The target is a DUF4189 domain-containing protein from Hyphomicrobiales, and the sequence used may be a single domain of it. Its site is a patch of β-strands and neighboring loops, approached here by a 121-residue nanobody. All structures and binding effects described were computed, not measured.

Target sequence: MGKAMARFGLKRFLFVLGFMVALGSASAQAQGQFGALSLSPEGAWGYSASFATIDIAQDRAVEECRKYGKGCQIVRVFQNVCVAVARNEDSKNVIVNWVSGYNAAERTRRALANCRNDGGTDCRILKEFCTGDAR

Starting nanobody: QVQLVESGGGLVQAGGSLRLSCAASGRTSGILTSGWFRQAPGKEREFVAVVNAKSGSTDYAHSVKGRFTISRDNAKNTVYLQMNSLKPEDTAVYYCAVSRGDSSDSWRVYWGQGTQVTVSS

A model of the two together, with the target as the first chain:
């Protein structure tokens, strides 16, 4: 029985050089508002961030989850939010909670608390990520 | 807070068919996915099939595709696994699993107790 790890989806925030300041900024903002979270019953997971459409964000999150497990399904789509994802350490009785919004410390604290309140033991943050221009 | 009861297992000869059922009760309004896993003696539990409760999208293990069909009845909160062209290697305890999410941005998996399927030559 193994742990599952997901890879972060591709982000396009790099705009370099002086000429790029005039050209690149608008295109980056227009492209990357959506992300998604995918999970499997055995605890594999994947996520995506900063994709142009919901469909692409979902496909990428499932693709990342499928690298580590079977039965991956989308559990949530995100738009222009920051997210903290918490999970218990028991792969047989998987409990996952996420919190979006708030500042970083608060969403982390809430995600861990929610995981524990749902009965999770040894809850840990799996990943924190933002979609679009959210911070 | 979701209880799952599997039924429909039994002994069948190779080439035969069985239909498994998994009835969910309790807090079923938040079920996101339903699926089947199986565990043969001496092996780890393996994925068989899954269906998304809202979209109806399905996925199957390669070893069962074309022979097994997962389906669901939303009104009864019941998921089925139609197993055709059964082989001795399909012998296992079959477990139902559901995932549930709710308004507090949570996701959790519930498992049934399992039903034995035995396929003889």
């Amino acid at each position: 029985m193994g742990k599952a790890m997901a890879r972060f989806g591709l982000k396009r925030f790099l705009f370099v050089l002086g000429f790029m300041v005039a050209l690149g900024s608008a295109s980056a903002q227009a492209q990357g508002q959506f992300g998604a979270l995918s999970l499997s019953p055995e605890g594999a997971w994947g996520y995506s961030a900063s994709f142009a459409t919901i469909d692409i964000a979902q496909d990428r999150a499932v693709e990342e989850c499928r690298k580590y497990g079977k039965g991956c399904q989308i559990v949530r789509v995100f738009q222009n939010v920051c997210v903290a994802v918490a999970r218990n350490e028991d792969s047989k009785n998987v409990i996952v909670n996420w919190v979006s919004g708030y500042n970083a410390a608060e969403r982390t604290r809430r995600a861990l608390a929610n995981c524990r309140n749902d009965g999770g033991t040894d809850c840990r943050i799996l990943k924190e990520f933002c979609t679009g221009d959210a911070r | 807070q979701v209880q799952l009861v599997e039924s429909g297992g039994g002994l069948v000869q190779a080439g035969g068919s069985l239909r498994l059922s998994c009835a969910a009760s309790g807090r079923t309004s938040g079920i996101l996915t339903s699926g089947w896993f199986r565990q043969a003696p001496g092996k780890e539990r393996e994925f068989v099939a899954v269906v998304n409760a809202k979209s109806g999208s399905t996925d199957y293990a390669h070893s069962v595709k074309g022979r097994f069909t997962i389906s669901r009845d939303n009104a009864k909160n019941t998921v089925y696994l139609q197993m055709n062209s059964l082989k001795p290697e399909d012998t296992a305890v079959y477990y139902c699993a559901v995932s549930r999410g709710d308004s507090s941005d949570s996701w959790r998996v519930y498992w049934g107790q399992g039903t034995q399927v035995t396929v003889s030559s």

Both chains are numbered sequentially, without an antibody numbering scheme, and all mutations are in the nanobody. In the starting design, CDR3 made backbone hydrogen bonds with the target strand at Val94, Val96 and Trp98. CDR1 and CDR2 met the target between Gly71 and Val75, while framework aromatics lay against its Pro41 loop.

The first design, Ser106Pro in CDR3, was predicted to impair binding severely. Serine had only grazed the target. Proline rested against target Asp118, but neighboring nanobody Asp105 lost its salt bridge to target Arg76 and its backbone bond and packing with target Trp98. Proline's rigid ring probably distorted the backbone where it paired with the target.

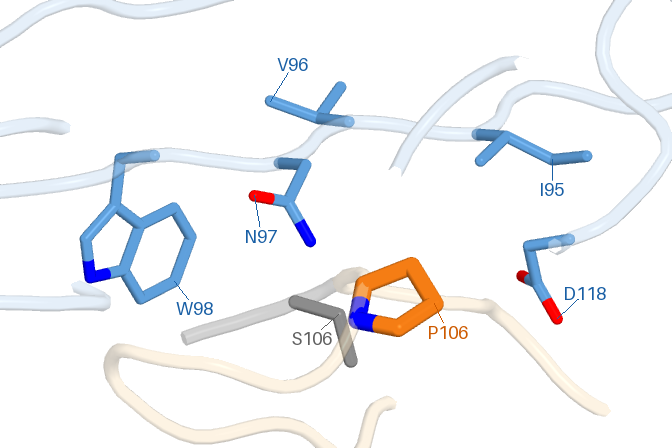
Ser106Pro beside target Ile95 to Trp98 and Asp118, with the old side chain gray, the new one orange and target residues blue. The close-ups each come from a single predicted structure, whose polar contacts are dashed; the text follows the consensus of the predictions, so the two can differ.

Arg108Leu, also in CDR3, left predicted binding about unchanged. Leucine gave up arginine's hydrogen bond to the backbone of target Asp118, but kept contact with target Ile95 and leaned on Asp118. Nonpolar contact apparently sufficed, though the mutation was not kept.

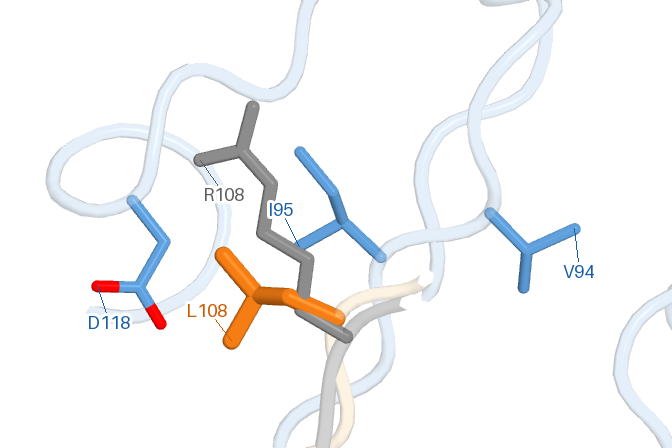
Arg108Leu with target Val94, Ile95 and Asp118.

Leu32Tyr/Ser104Leu/Ser106Ala/Arg108Gln came out behind the starting design in the prediction. In CDR1, Tyr32 only brushed target Val75, against which leucine had packed. Leu104 found no steady partner, Ala106 remained peripheral, and Gln108 kept target Ile95 but lost the bond to target Asp118. No single mutation could be blamed.

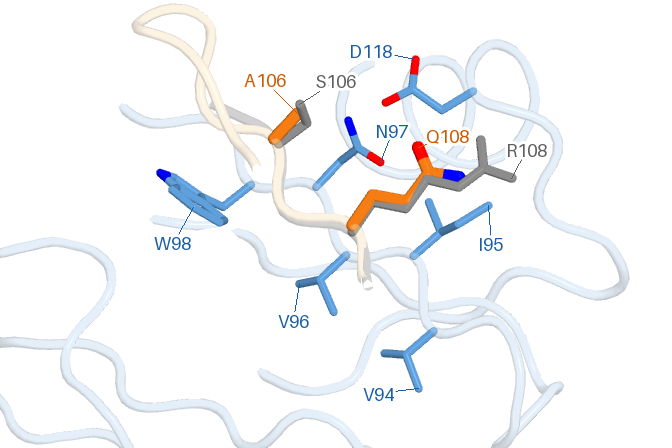
Arg108Gln and Ser106Ala with target Val94 to Trp98 and Asp118.

With Trp107Ile in CDR3, the prediction hardly moved. Tryptophan had covered a broad, largely hydrophobic patch of the target. Isoleucine let go of target Ser40, Pro41 and Val94 and the side of Val96, but retained Leu39, Val75, Trp98 and the backbone bond to Val96. Those may have been the contacts that mattered most, since even the accompanying loss of nanobody Asp105's salt bridge was tolerated. Tryptophan stayed.

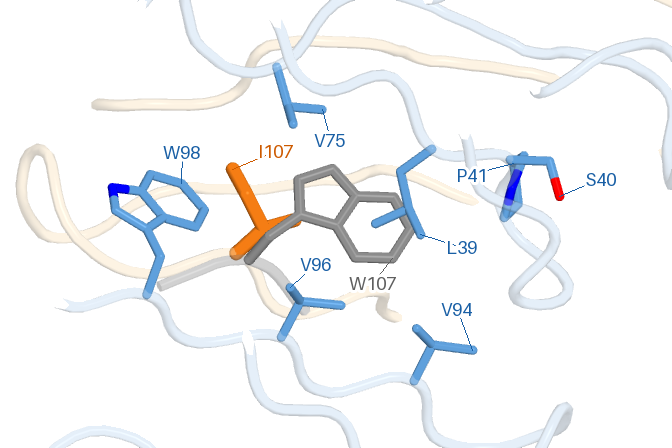
Trp107Ile among target Leu39, Pro41, Val75, Val96 and Trp98.

Val50Leu/Ser104Gln/Asp105Glu/Ser106Phe was predicted to impair binding. Glu105 kept the charge and the hold on target Trp98, yet formed no salt bridge with target Arg76. Leu50 in CDR2 met target Gly71 as valine had, while Gln104 and Phe106 gained no firm contact. The larger side chains added little, but their separate effects were unresolved.

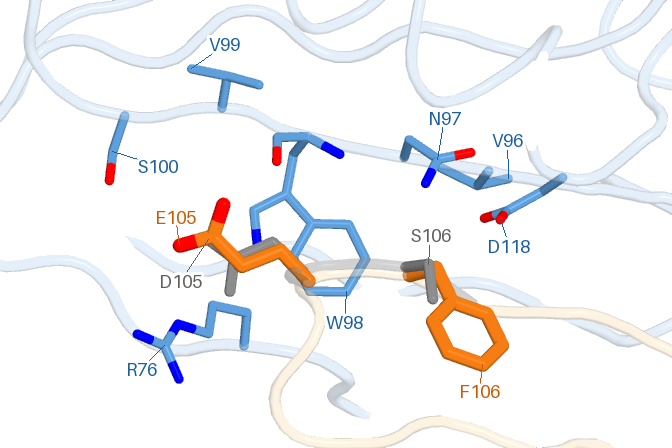
Asp105Glu and Ser106Phe near target Arg76, Val96 to Ser100 and Asp118.

Asn52Ile in CDR2 came out ahead in the prediction and became the best design so far. Asparagine's hydrogen bond to target Gln73 disappeared, and isoleucine only skimmed target Cys72 and Gln73. Elsewhere, nanobody Leu32 settled against target Gln73, Asp59 reached target Lys70, and Phe47 traded target Gly71 for Glu42. The gain may therefore have come from a small reseating of the interface.

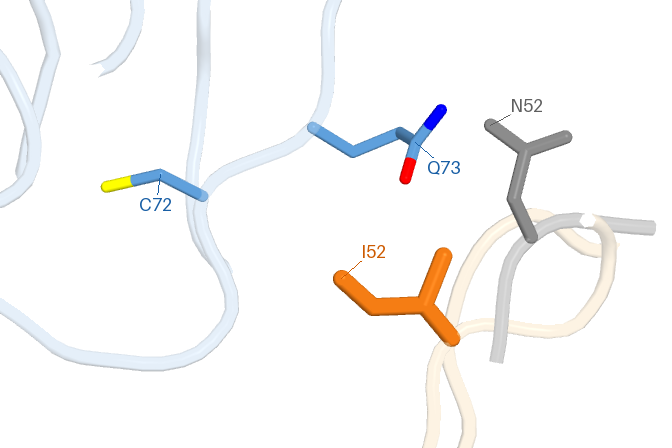
Asn52Ile beside target Cys72 and Gln73.

Built on that design, Thr33Gln/Val50His/Asp105Asn/Val109Tyr fell far behind in the prediction. Gln33 in CDR1 gained contact with target Gln73, His50 stayed on target Gly71, and Asn105 replaced the salt bridge to target Arg76 with a hydrogen bond. Tyr109 in CDR3 still touched target Pro41 but lost the backbone bond to target Val94. The contacts gained with Ile52 also vanished. Loosened strand pairing was one possible cause among several.

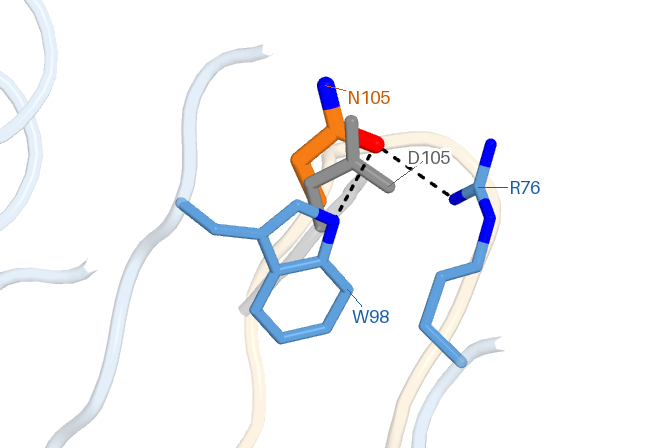
Asp105Asn with target Arg76 and Trp98.

Ser103Thr made no appreciable difference to predicted binding and was set aside. Neither side chain at this CDR3 position held a steady contact, so the extra methyl group presumably had nothing to work against.

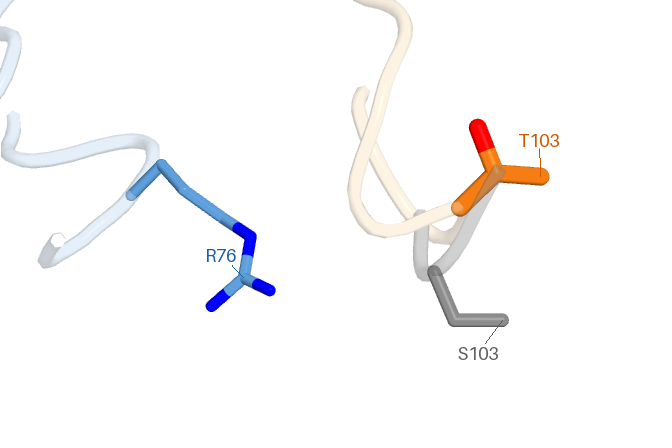
Ser103Thr near target Arg76.

For Asp105Leu, the prediction was impaired binding. Leucine preserved the backbone pairing with target Trp98, but lost the other hydrogen bond and the packing there, along with the salt bridge to target Arg76. This suggested that the position benefited from a polar group able to engage these partners.

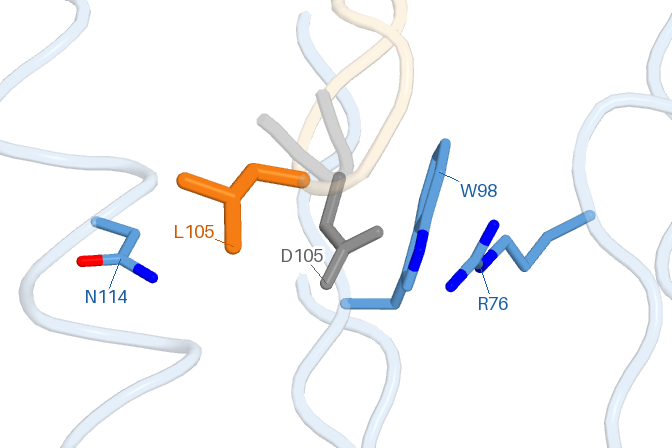
Asp105Leu with target Arg76, Trp98 and Asn114.

Ser104Glu/Asp105Asn/Arg108Lys/Val109Arg was predicted to improve binding, making it the best design so far. Glu104 formed a salt bridge with target Arg76, where serine had no steady contact, while Asn105 gave up that bridge and hydrogen-bonded to the backbone of target Trp98. Lys108 kept arginine's contacts and also lay against target Asp118. Arg109 retained the pairing with target Val94, packed against it, and added bonds to the backbones of target Pro41 and Ser91. The acidic partner for Arg76 had effectively moved one position along CDR3, though no mutation could be credited alone.

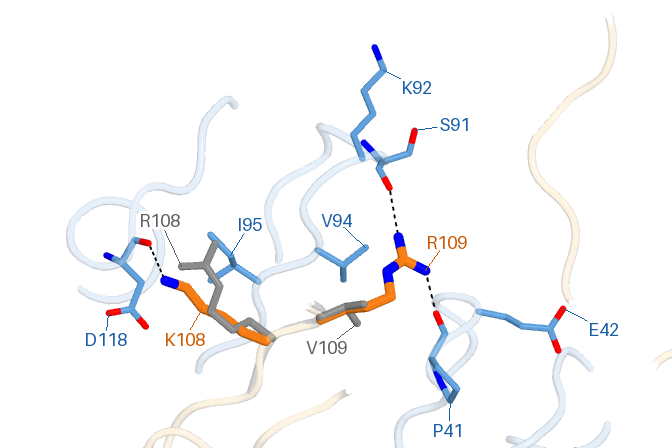
Val109Arg and Arg108Lys with target Pro41, Ser91, Val94, Ile95 and Asp118.

Thr33Lys/Asp59Ser/Asn105Met/Ser106Asp came out far behind that design in the prediction, and the nanobody could not be placed reliably on the target. The mutations removed the CDR2 aspartate that had formed a salt bridge with target Lys70, and the polar side chain beside target Trp98. They also put an acid where it might repel target Asp118. Without a dependable structure, these explanations remained guesses.

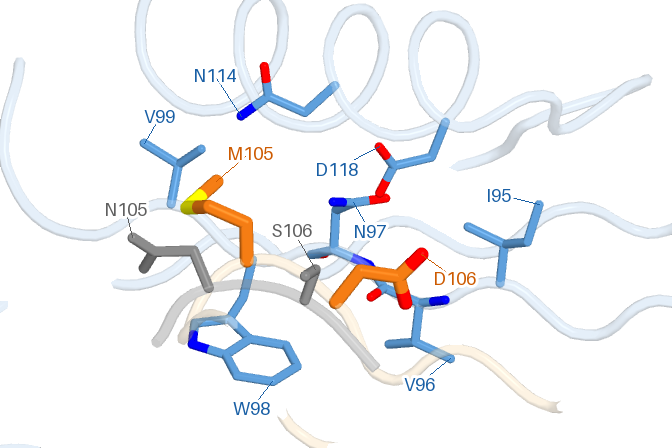
Asn105Met and Ser106Asp laid onto the earlier design's pose, with target Ile95 to Val99, Asn114 and Asp118.

Asp59Gly/Trp107Leu/Lys108Arg/Arg109Lys was predicted to impair binding greatly, and its position on the target was also uncertain. It removed the partner of target Lys70, shrank the side chain on the hydrophobic patch, and replaced the arginine that had bonded to target Pro41. Both unplaceable designs lacked nanobody Asp59, which was suggestive but did not isolate its role.

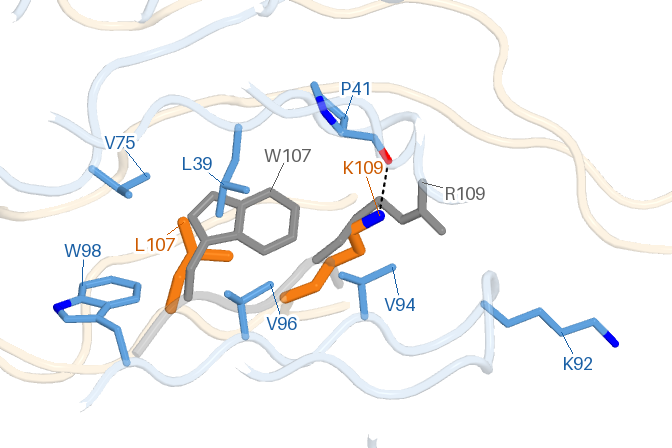
Trp107Leu and Arg109Lys with target Leu39, Pro41, Val75, Val94, Val96 and Trp98.

Leu32Phe came out about level in the prediction and was not adopted. The ring pressed against target Gln73 and Val75, which leucine had only brushed in the best design so far. However, nanobody Trp107 lost target Val75, and Glu104 and Asn105 shed hydrogen bonds to target Trp98. Gains and losses seemed to cancel.

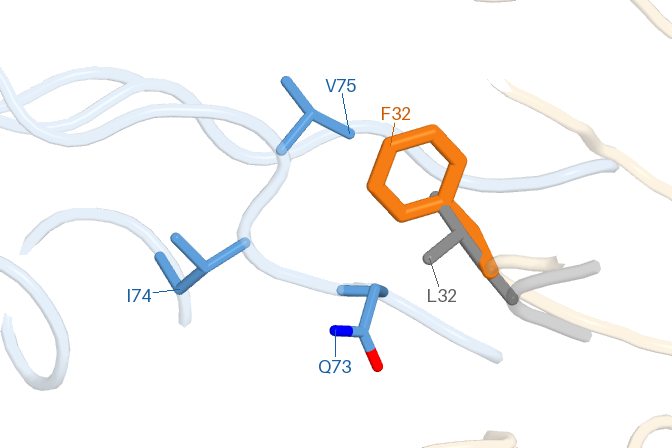
Leu32Phe beside target Gln73, Ile74 and Val75.

On its own, Ser106Phe was predicted to impair binding. The ring reached target Asp118, which serine had scarcely contacted, but nanobody Lys108 lost its bond to that residue's backbone and Asn105 lost a bond to target Trp98. Despite new contacts elsewhere, bulk here apparently disturbed the neighbors.

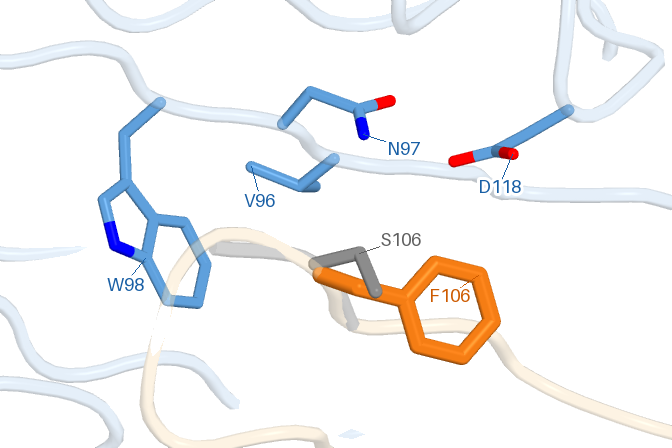
Ser106Phe with target Val96, Asn97, Trp98 and Asp118.

Leu32Ser came out behind in the prediction. Serine lost leucine's light touch on target Val75, nanobody Val50 left target Gly71, and Asn105 lost a bond to target Trp98. Since phenylalanine had been tolerated, nonpolar bulk here may have helped seat the surrounding loops.

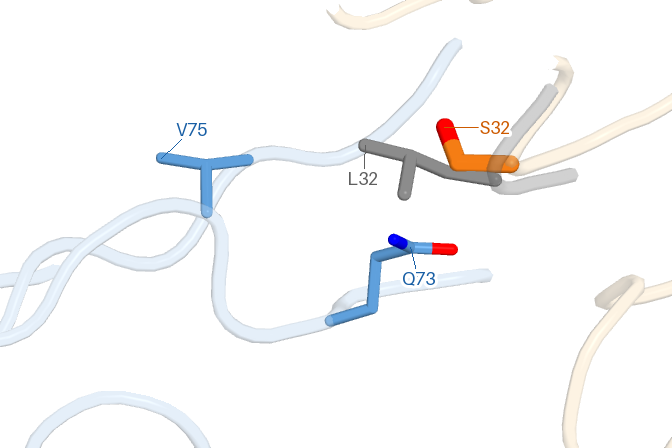
Leu32Ser near target Gln73 and Val75.

Gly101Leu in CDR3 was predicted to improve binding and was carried forward as the best design so far. Glycine had made no steady contact, whereas leucine lay against target Val75, plausibly covering more of that hydrophobic surface. Nanobody Leu32 also regained target Gln73, Ile52 met target Gly71, and Ser106 formed a hydrogen bond with target Asp118.

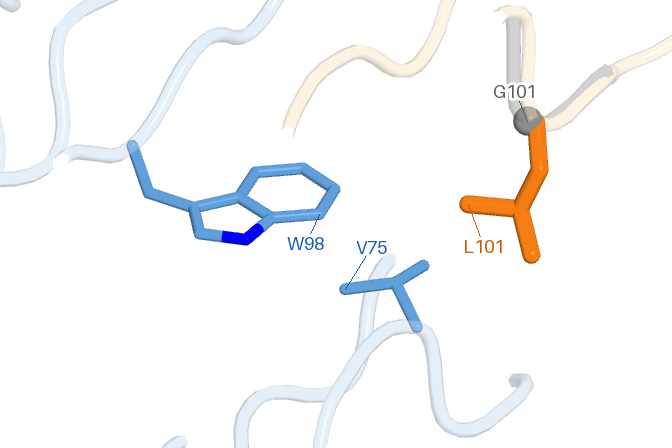
Gly101Leu with target Val75 and Trp98.

Arg109Phe then came out far behind in the prediction. Phenylalanine kept the backbone pairing with target Val94 and contact with target Pro41, but lost the packing against Val94 and the hydrogen bond to Pro41's backbone. Nanobody Thr33 also slipped off Pro41. Valine had served here without that bond, so poor accommodation of an aromatic ring probably contributed, consistent with the earlier design containing Tyr109.

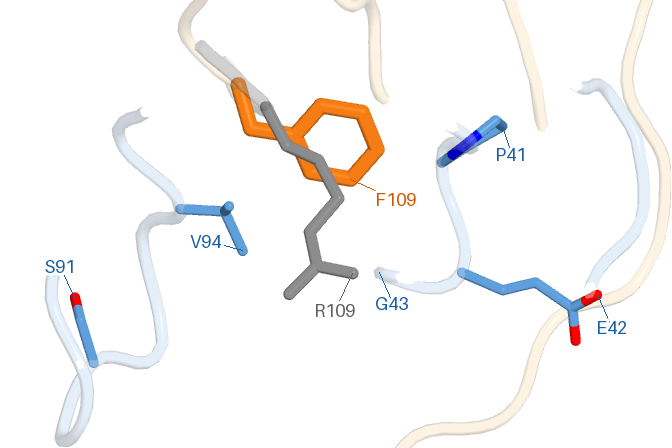
Arg109Phe among target Pro41, Glu42, Gly43, Ser91 and Val94.

The best design overall was Asn52Ile/Gly101Leu/Ser104Glu/Asp105Asn/Arg108Lys/Val109Arg. It came out far ahead of the starting design in the prediction, with a confidently modelled interface.

Final nanobody: QVQLVESGGGLVQAGGSLRLSCAASGRTSGILTSGWFRQAPGKEREFVAVVIAKSGSTDYAHSVKGRFTISRDNAKNTVYLQMNSLKPEDTAVYYCAVSRLDSENSWKRYWGQGTQVTVSS

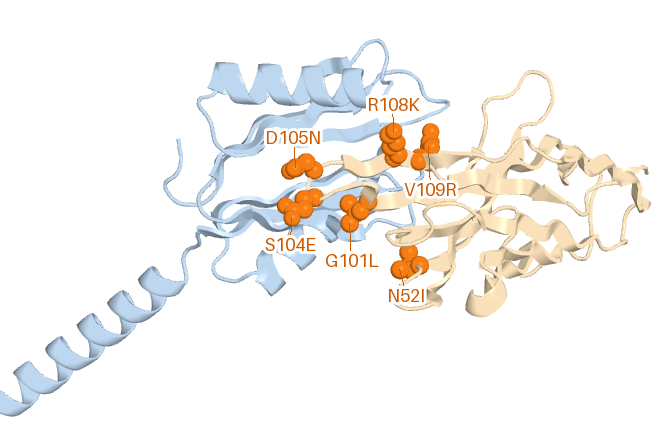
The final complex, with the target pale blue, the nanobody pale orange and the side chains that differ from the start as orange spheres.

Overall, the predictions favored a CDR3 paired with target Val94, Val96 and Trp98 through the backbones of nanobody residues 109, 107 and 105. Around that pairing, they favored hydrophobic side chains at nanobody 101 and 107, covering target Val75 and its surroundings, with isoleucine tolerated in place of Trp107. Nanobody 105 suited aspartate or asparagine, 106 serine, and 109 an arginine reaching the backbone of target Pro41, while 108 accepted a basic residue or leucine against target Ile95. Glu104 arrived in a favorable combination, but its salt bridge to target Arg76 was absent from the final model and did not appear essential.

Outside CDR3, the predictions favored Ile52 and a sizeable nonpolar residue at 32, both beside target Gln73. The best design also retained Asp59 opposite target Lys70 and framework Phe37, Phe47 and Trp111 against the target's loops, though none was tested alone. The substitutions to avoid, as predicted, were proline or a bulky ring at nanobody 106, an aromatic at 109, leucine at 105 and serine at 32.